Target, a bacterial YHS domain protein: MSVSLSRRQILLGAAALSVLPNVALAKDAIFTARRGRLPVGDHFAIRGYDPVAYFDGAAMAGDDAITAEWNGVLWSFSSEANRARFIAEPEAFAPQYGGYCAWAVAQGYTAPIDPEAWRVVDNRLYLNANRSVQQRWEADIPGFIARANENWPGVLN

Starting nanobody (VHH): QVQLQESGGGLVQPGGSLRLSCIASGRTFSIDFYGWFRQVPGKERTFVSGILTESGNTYYVNSVKGRFTISRDRAKNTVYLQMNSLKPEDTAVYYCAAVDLESQRVYWGQGTQVTVSS

Predicted complex (target, then binder):
């Protein structure tokens, strides 16, 4: 367990100042990135893709004018109706494992994703790092989901 | 503050029709979107249909397109879901939701049961 420090150190006596445990910083609970390769713009969940559109069968980039904040990050949508649907039930549409690569979480680590490498399984959205990883993941979807569920959210520490 | 009251549920045979109503009261001027959602016991609530209040644009999940129609009577502050050609798979508790997009607040009704069985 390696995580970050707190202020309690100041209340210790002189001999004890050196012995606070090292605390590793937890990774962000939700993966975010700028859309595209442009050097400008806000960071979004799913690299700016619409989380709701996947449940209608399409990977769609969101519109910068149609956004919402949830769980401390920005989400972008391809329509006002999709924004409203997300606001009504955000956990129904948010990707599993904070939007990190599902295959990577099954292996015990986090990795970024390609919004085009996706699948909805039992009404849950899964994302993967790229198409090659997606194909690997699809070779044993139930097994990788079960493994990732065991590692999440502990893998963030 | 917005309150929603659904009505119009009931028992119907396959192929039958029902019309659900959702009466909105309170500070409804801020509501941008009304939606119908449904929930089968032991499963998550899912989106069925919605309407944007400004444009009047309507939205449907694929499984209900052509069978269900959402509409709104602004004078009565009422949203309707006309459900035709009902199937056993449509059996659920139906909820009305109102969404204020600016504040990101959502308001829910108590639900009305729809049962489709022979």
């Amino acid at each position: 367990m390696s995580v970050s420090l707190s202020r309690r150190q100041i209340l210790l006596g002189a001999a004890a100042l050196s012995v606070l445990p090292n605390v590793a910083l937890a990774k962000d609970a939700i993966f975010t990135a700028r859309r595209g390769r442009l050097p400008v713009g806000d960071h979004f969940a799913i690299r700016g893709y619409d989380p709701v559109a996947y449940f209608d069968g399409a990977a769609m980039a969101g519109d910068d004018a149609i956004t919402a904040e949830w769980n401390g990050v920005l989400w972008s949508f391809s329509s006002e109706a999709n924004r409203a649907r997300f606001i009504a039930e955000p956990e129904a549409f948010a990707p599993q494992y904070g939007g990190y690569c599902a295959w990577a979480v099954a292996q015990g680590y986090t990795a970024p994703i390609d919004p085009e490498a996706w699948r909805v399984v039992d009404n849950r959205l899964y994302l993967n790092a790229n198409r090659s990883v997606q194909q690997r993941w699809e070779a044993d979807i139930p097994g990788f989901i079960a493994r990732a569920n065991e590692n999440w959210p502990g893998v963030l520490n | 503050q917005v309150q929603l009251q659904e009505s119009g549920g009931g028992l119907v045979q396959p192929g039958g029709s029902l019309r659900l109503s959702c009466i909105a009261s309170g500070r409804t001027f801020s509501i941008d979107f009304y939606g119908w959602f449904r929930q089968v016991p032991g499963k998550e609530r899912t989106f069925v249909s919605g309407i944007l209040t400004e444009s009047g644009n309507t939205y449907y999940v694929n499984s209900v397109k052509g069978r269900f129609t959402i509409s709104r009577d602004r004078a009565k502050n009422t949203v309707y879901l006309q459900m035709n050609s009902l199937k056993p798979e449509d059996t659920a508790v139906y909820y009305c939701a109102a969404v204020d997009l600016e504040s990101q607040r959502v308001y829910w009704g108590q639900g009305t049961q729809v049962t489709v069985s022979s």

The site centred on an alanine-rich target helix running from Glu80 to Ala88. It also took in the loop residue Glu89 and the strand residues Ala68, Glu69 and Arg124. The nanobody covered it with all three CDRs and part of its framework. Residues are numbered sequentially along each chain, with no antibody scheme applied.

All structures were computer models, and every effect on binding was predicted from them rather than measured. Each mutant was compared with the parent, meaning the best design up to that point.

The mutant carrying Leu101 to Trp and Gln104 to Thr in CDR3 was predicted to be a far worse binder than the parent. Leu101 had rested on the target's Arg83 and Ala84, while Gln104 had touched Ala68 and Ile87 and hydrogen-bonded to the Glu69 backbone. The mutant could not be placed reliably on the target, and either the bulky indole or the shortened side chain at 104 could have been responsible.

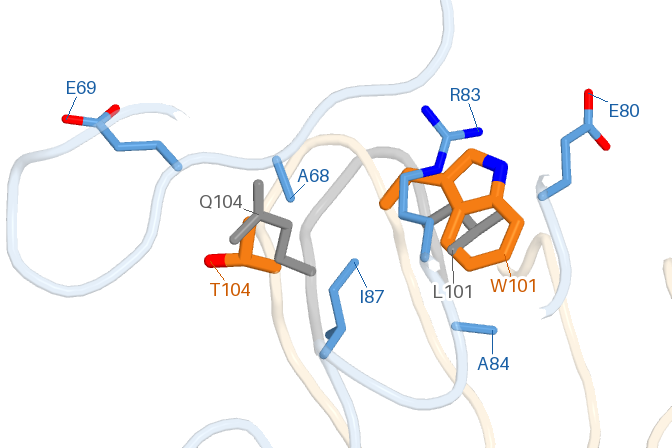
Leu101 to Trp and Gln104 to Thr near target Glu69, Arg83, Ala84 and Ile87, with old side chains gray, new ones orange and target residues blue. Each close-up shows one of several predicted models, with close polar atoms joined by dashes; the discussion ignores those that don't recur across predictions.

When Val99 to Arg and Gln104 to Ser were modeled together, the complex was greatly destabilized. No dependable binding mode emerged. Val99, in CDR3, had sat against the target's Ala84 and Ile87, a nonpolar spot that probably suited a long, charged arginine poorly, though the serine may also have contributed.

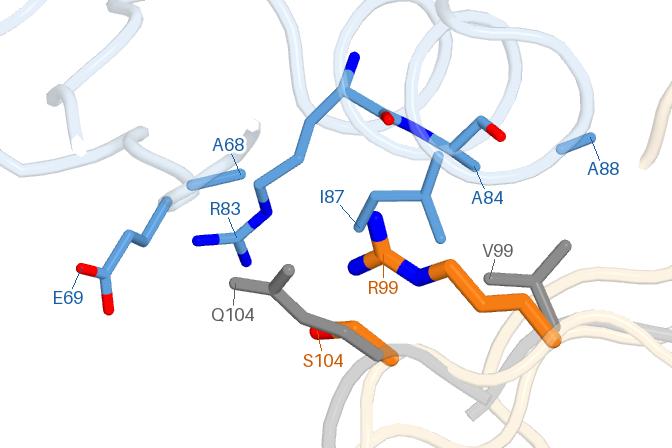
Val99 to Arg and Gln104 to Ser, overlaid on the parent's pose, near target Glu69, Ala84 and Ile87.

With Val106 to Ala in CDR3, predicted binding improved greatly. Both side chains lay against the target's Ala88, and the framework residues Phe37 and Trp108 actually lost contact with Glu89. The contacts did not explain the gain, although a smaller side chain may have let the helix seat more comfortably. This mutant became the parent.

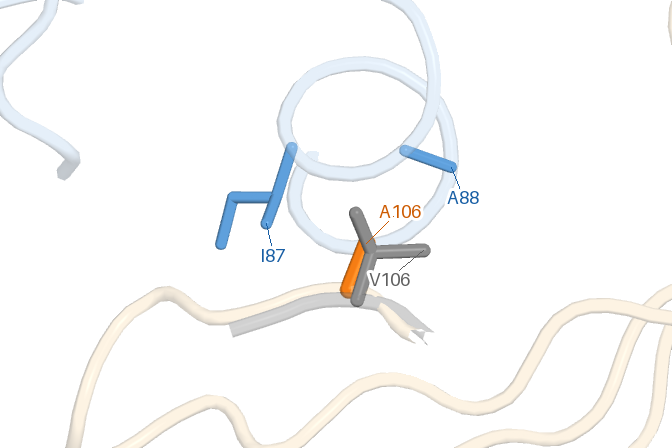
Val106 to Ala beside target Ile87 and Ala88.

Modeling suggested that, with Gln104 to Val, the binder lost affinity for the target. Valine kept the contact with the target's Ile87 but gave up Ala68 and the hydrogen bond to Glu69, so it was probably too short to bridge helix and strand. In the framework, Trp108 regained Glu89 and Phe37 left Ala88.

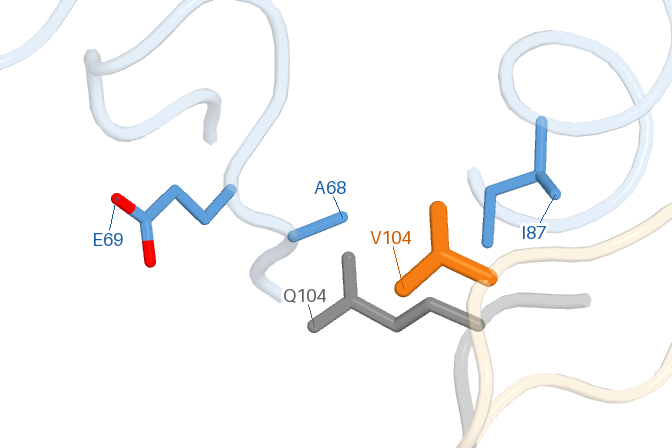
Gln104 to Val near target Ala68, Glu69 and Ile87.

Predicted binding by the mutant with Tyr59 to Trp and Leu101 to Asn trailed that of the parent. In CDR2, tryptophan met the target's Ala81 just as tyrosine had. Asn101 kept Arg83 but lost Ala84, and the binder's Gln104 came away from Ile87. Thinner packing on the helix may have outweighed the return of Phe37 and Trp108 to Glu89, but neither mutation was tested alone.

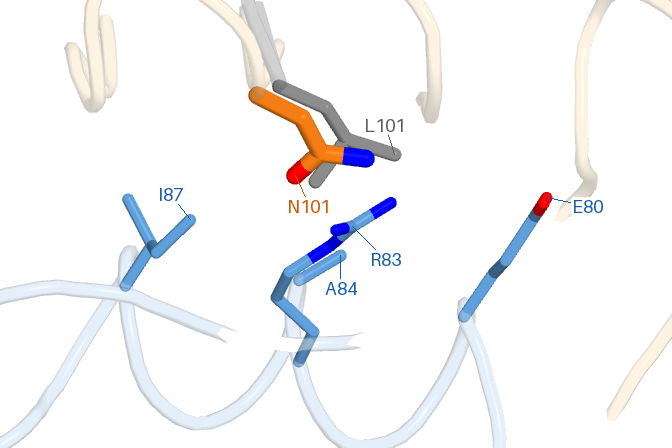
Leu101 to Asn near target Glu80, Arg83, Ala84 and Ile87.

Phe33 to Leu, in CDR1, rendered the modeled binder much less sticky toward the target. The phenyl ring had covered the target's Ala81 and Ala84, and without it the binder had no well-defined position. Alanines a turn apart leave a shallow patch on a helix, which a flat ring probably covered better than a branched chain.

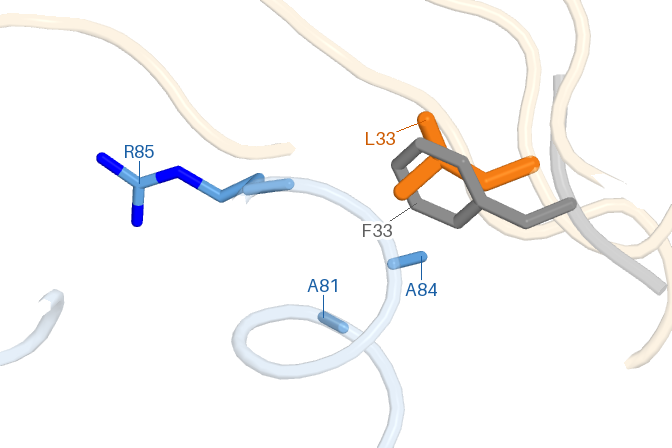
Phe33 to Leu near target Ala81, Ala84 and Arg85.

The Gln104 to Asp mutant looked, by prediction, like a far worse binder than the parent. Its placement on the target was uncertain. Aspartate cannot donate the hydrogen bond that glutamine had made to the target's backbone, and it would have brought a negative charge close to Glu69, both plausible costs.

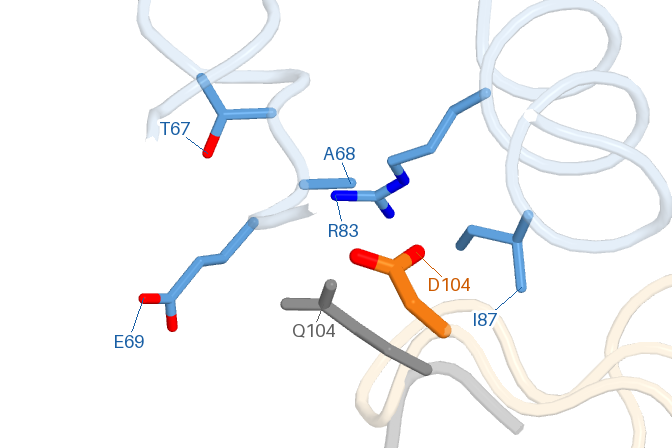
Gln104 to Asp, overlaid on the parent's pose, near target Ala68, Glu69 and Ile87.

When Arg105 to His was modeled, the complex was essentially unaffected. This CDR3 position only grazed the target's Ile87 with either side chain, so its charge and shape seemed to matter little. The parent kept its arginine.

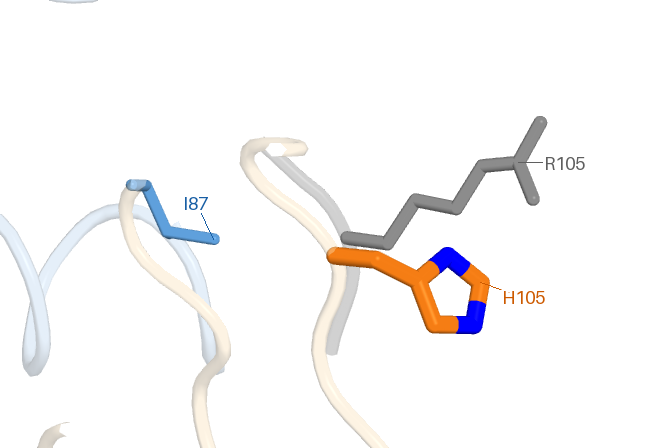
Arg105 to His beside target Ile87.

With Phe33 to Glu, predicted binding deteriorated sharply. The model gave no trustworthy arrangement of the two proteins. Besides removing the ring, the mutation offered a carboxylate to the target's Ala81 and Ala84, whose methyl groups could hardly have made up for the water it would need to shed.

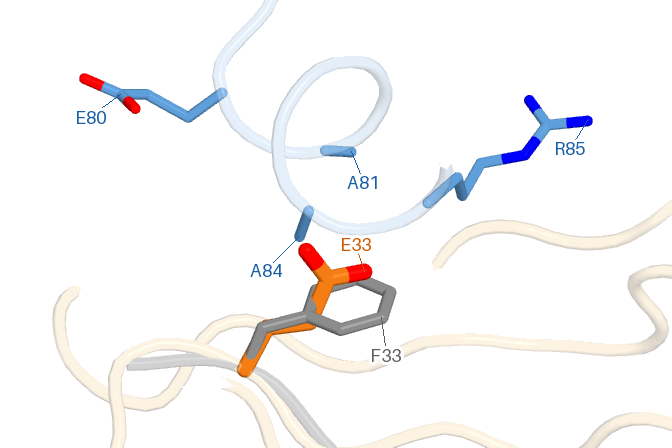
Phe33 to Glu, overlaid on the parent's pose, near target Glu80, Ala81, Ala84 and Arg85.

Modeling suggested that Gln104 to Asn cost the binder affinity. The shorter amide still hydrogen-bonded to the target's Glu69 backbone and touched Ile87, but no longer reached Ala68. The binder's Phe33, Leu52 and Leu101 picked up Arg85, Ala81 and Glu80, respectively, without offsetting the loss. The hydrogen bond alone was apparently not enough.

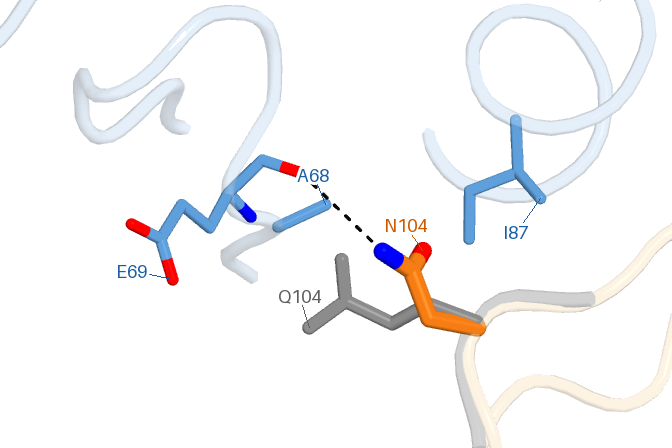
Gln104 to Asn near target Ala68, Glu69 and Ile87.

Computed binding by the mutant with Tyr59 to Asp and Ala106 to Leu fell far behind that of the parent. It did not settle convincingly on the target. Aspartate put a charge where tyrosine had met the target's Ala81, and leucine added bulk opposite Ala88, where alanine had already outperformed valine. Either could have caused the drop.

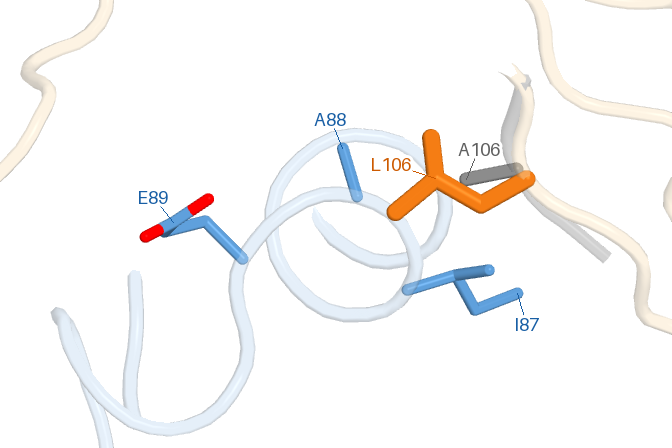
Ala106 to Leu, overlaid on the parent's pose, near target Ile87, Ala88 and Glu89.

Phe33 to Met together with Leu52 to Ala left the binder much less sticky in the model. The resulting complex was too uncertain to read contacts from. The pair removed the ring over the target's Ala81 and Ala84 and trimmed the CDR2 side chain that had leaned on Glu80, so the role of Leu52 remained unresolved.

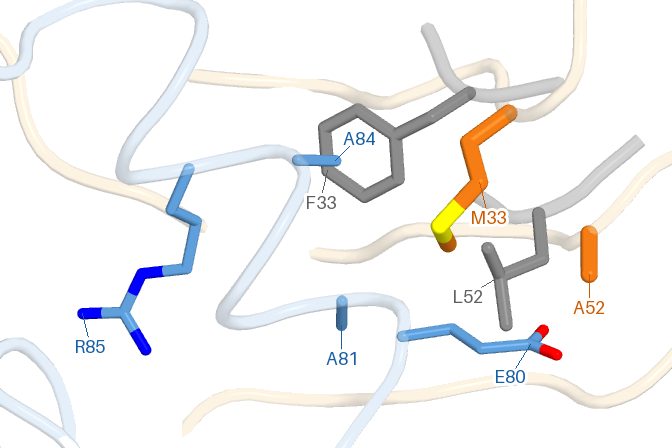
Phe33 to Met and Leu52 to Ala near target Glu80, Ala81, Ala84 and Arg85.

The Phe33 to Ile mutant was predicted to be a far worse binder than the parent. It too lacked a reliable fit to the target. Isoleucine, like leucine, is strongly hydrophobic, so the target's Ala81 and Ala84 appeared to call for the breadth or flatness of the ring as well as its nonpolar character.

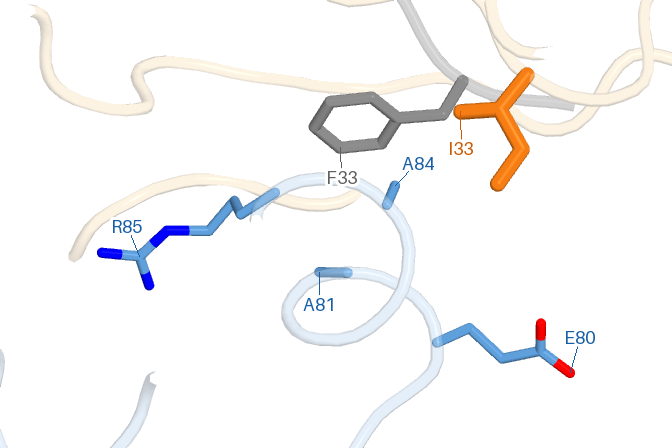
Phe33 to Ile near target Glu80, Ala81, Ala84 and Arg85.

When Gln104 to Tyr was modeled, the complex was destabilized. Tyrosine lay against the target's Ala68, Glu69 and Ile87 but made no hydrogen bond to the backbone. As with valine, the binder's Trp108 gained Glu89 and Phe37 lost Ala88. The large ring had the reach, but perhaps fitted too awkwardly to repay the missing bond.

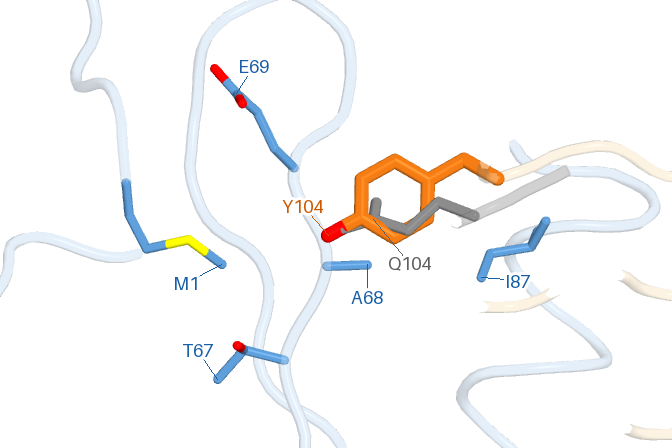
Gln104 to Tyr near target Thr67, Ala68, Glu69 and Ile87.

With Ala106 to Gly, computed binding deteriorated severely. The binder could no longer be positioned with any certainty. Glycine removed the methyl group that had met the target's Ala88 and may also have loosened the end of CDR3. Set beside the valine result, this suggested a narrow size preference centred on alanine.

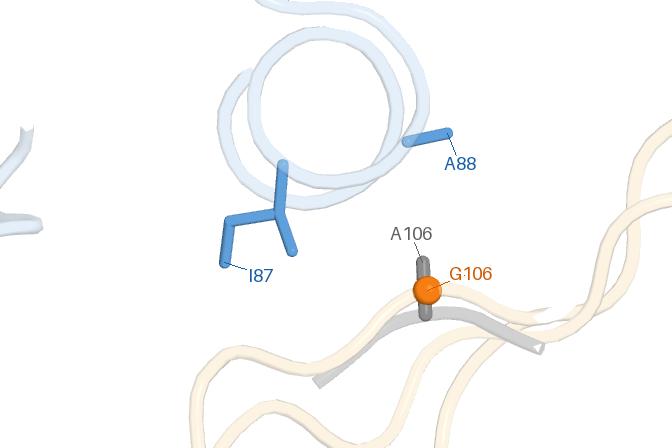
Ala106 to Gly beside target Ile87 and Ala88.

Modeling suggested that, with Leu101 to Thr, the binder gained affinity for the target. Threonine exchanged leucine's contacts with the target's Arg83 and Ala84 for one with Ile87, and Phe37 and Trp108 returned to Glu89. That framework shift had also occurred in the weaker Asn101 double mutant, so the compact, branched side chain meeting Ile87 seemed the likelier explanation. This mutant became the parent.

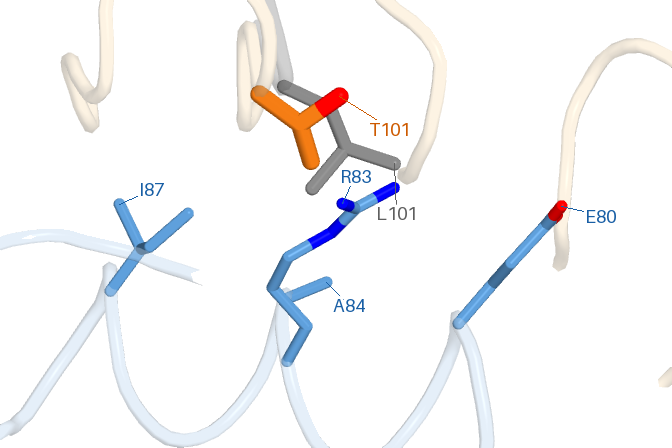
Leu101 to Thr near target Glu80, Arg83, Ala84 and Ile87.

Predicted binding by the Val99 to Phe mutant lagged far behind that of the parent. No credible complex was obtained. Valine had nestled against the target's Ala84 and Ile87, and a phenyl ring was probably too large for that space, as arginine may have been earlier.

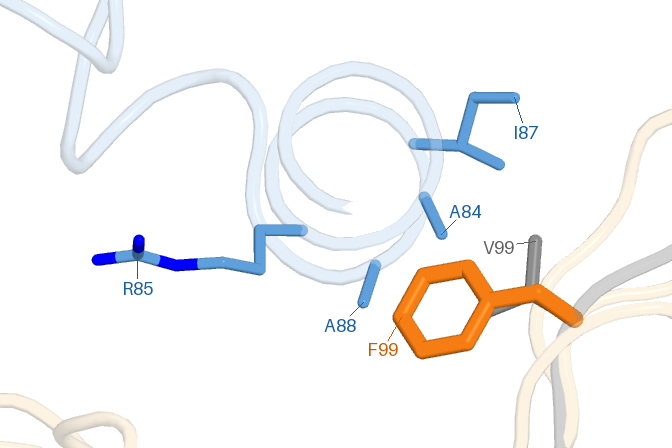
Val99 to Phe, overlaid on the parent's pose, near target Ala84, Arg85, Ile87 and Ala88.

Tyr59 to Val combined with Gln104 to Ile made the modeled binder stickier toward the target. Val59 kept the contact with the target's Ala81. In this parent, Gln104 had touched Ala68 and hydrogen-bonded to Glu69 without packing against Ile87. Isoleucine gave up the bond but lay against all of these residues, while the framework's Arg45 lost its packing on Glu89 and kept the salt bridge. Longer than valine and less bulky than tyrosine, isoleucine may have filled the gap well, although neither mutation was tested alone. Both were kept.

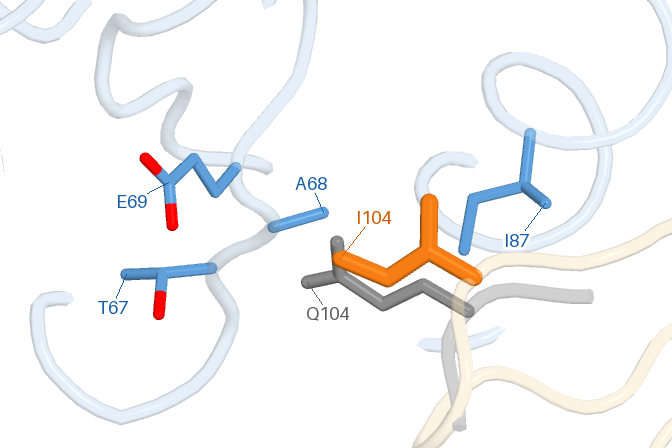
Gln104 to Ile near target Thr67, Ala68, Glu69 and Ile87.

That mutant was the best design overall. It carried Tyr59 to Val, Leu101 to Thr, Gln104 to Ile and Val106 to Ala, had a confidently modeled interface, and was predicted to bind far better than the starting nanobody.

Final sequence: QVQLQESGGGLVQPGGSLRLSCIASGRTFSIDFYGWFRQVPGKERTFVSGILTESGNTVYVNSVKGRFTISRDRAKNTVYLQMNSLKPEDTAVYYCAAVDTESIRAYWGQGTQVTVSS

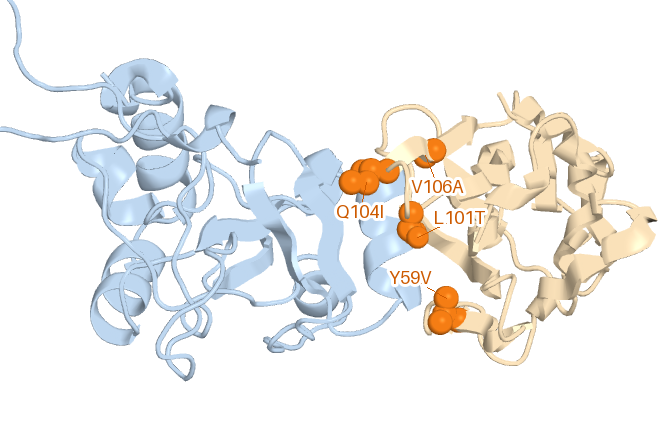
The final complex, with the target pale blue, the binder pale orange and the side chains that differ from the start as orange spheres.

Overall, the predictions favored closely sized, mostly nonpolar side chains along the target's helix. The clearest preferences in the binder were for the Phe33 ring over Ala81 and Ala84, a compact Val99 against Ala84 and Ile87, and Ala106 opposite Ala88. Threonine was preferred to leucine at 101, and in the final model it touched Arg83, Ala84 and Ile87. Position 104 did best when it linked Ile87 to the Ala68 and Glu69 strand, either as glutamine with its backbone hydrogen bond or as isoleucine in the company of Val59 and Thr101.

Around this core, the binder's Leu52 and Val59 met the target's Glu80 and Ala81, while Phe37, Phe47 and Trp108 covered Arg85, Ala88 and Glu89. Salt bridges ran from the binder's Glu44 to Arg124 and from its Arg45 to Glu89. These framework residues were never mutated, so their importance was untested, whereas position 105 tolerated histidine. The predictions argued against losing the ring at 33, adding bulk at 99, going larger or smaller than alanine at 106, placing an acidic residue at 33 or 104, and using valine, asparagine or tyrosine at 104.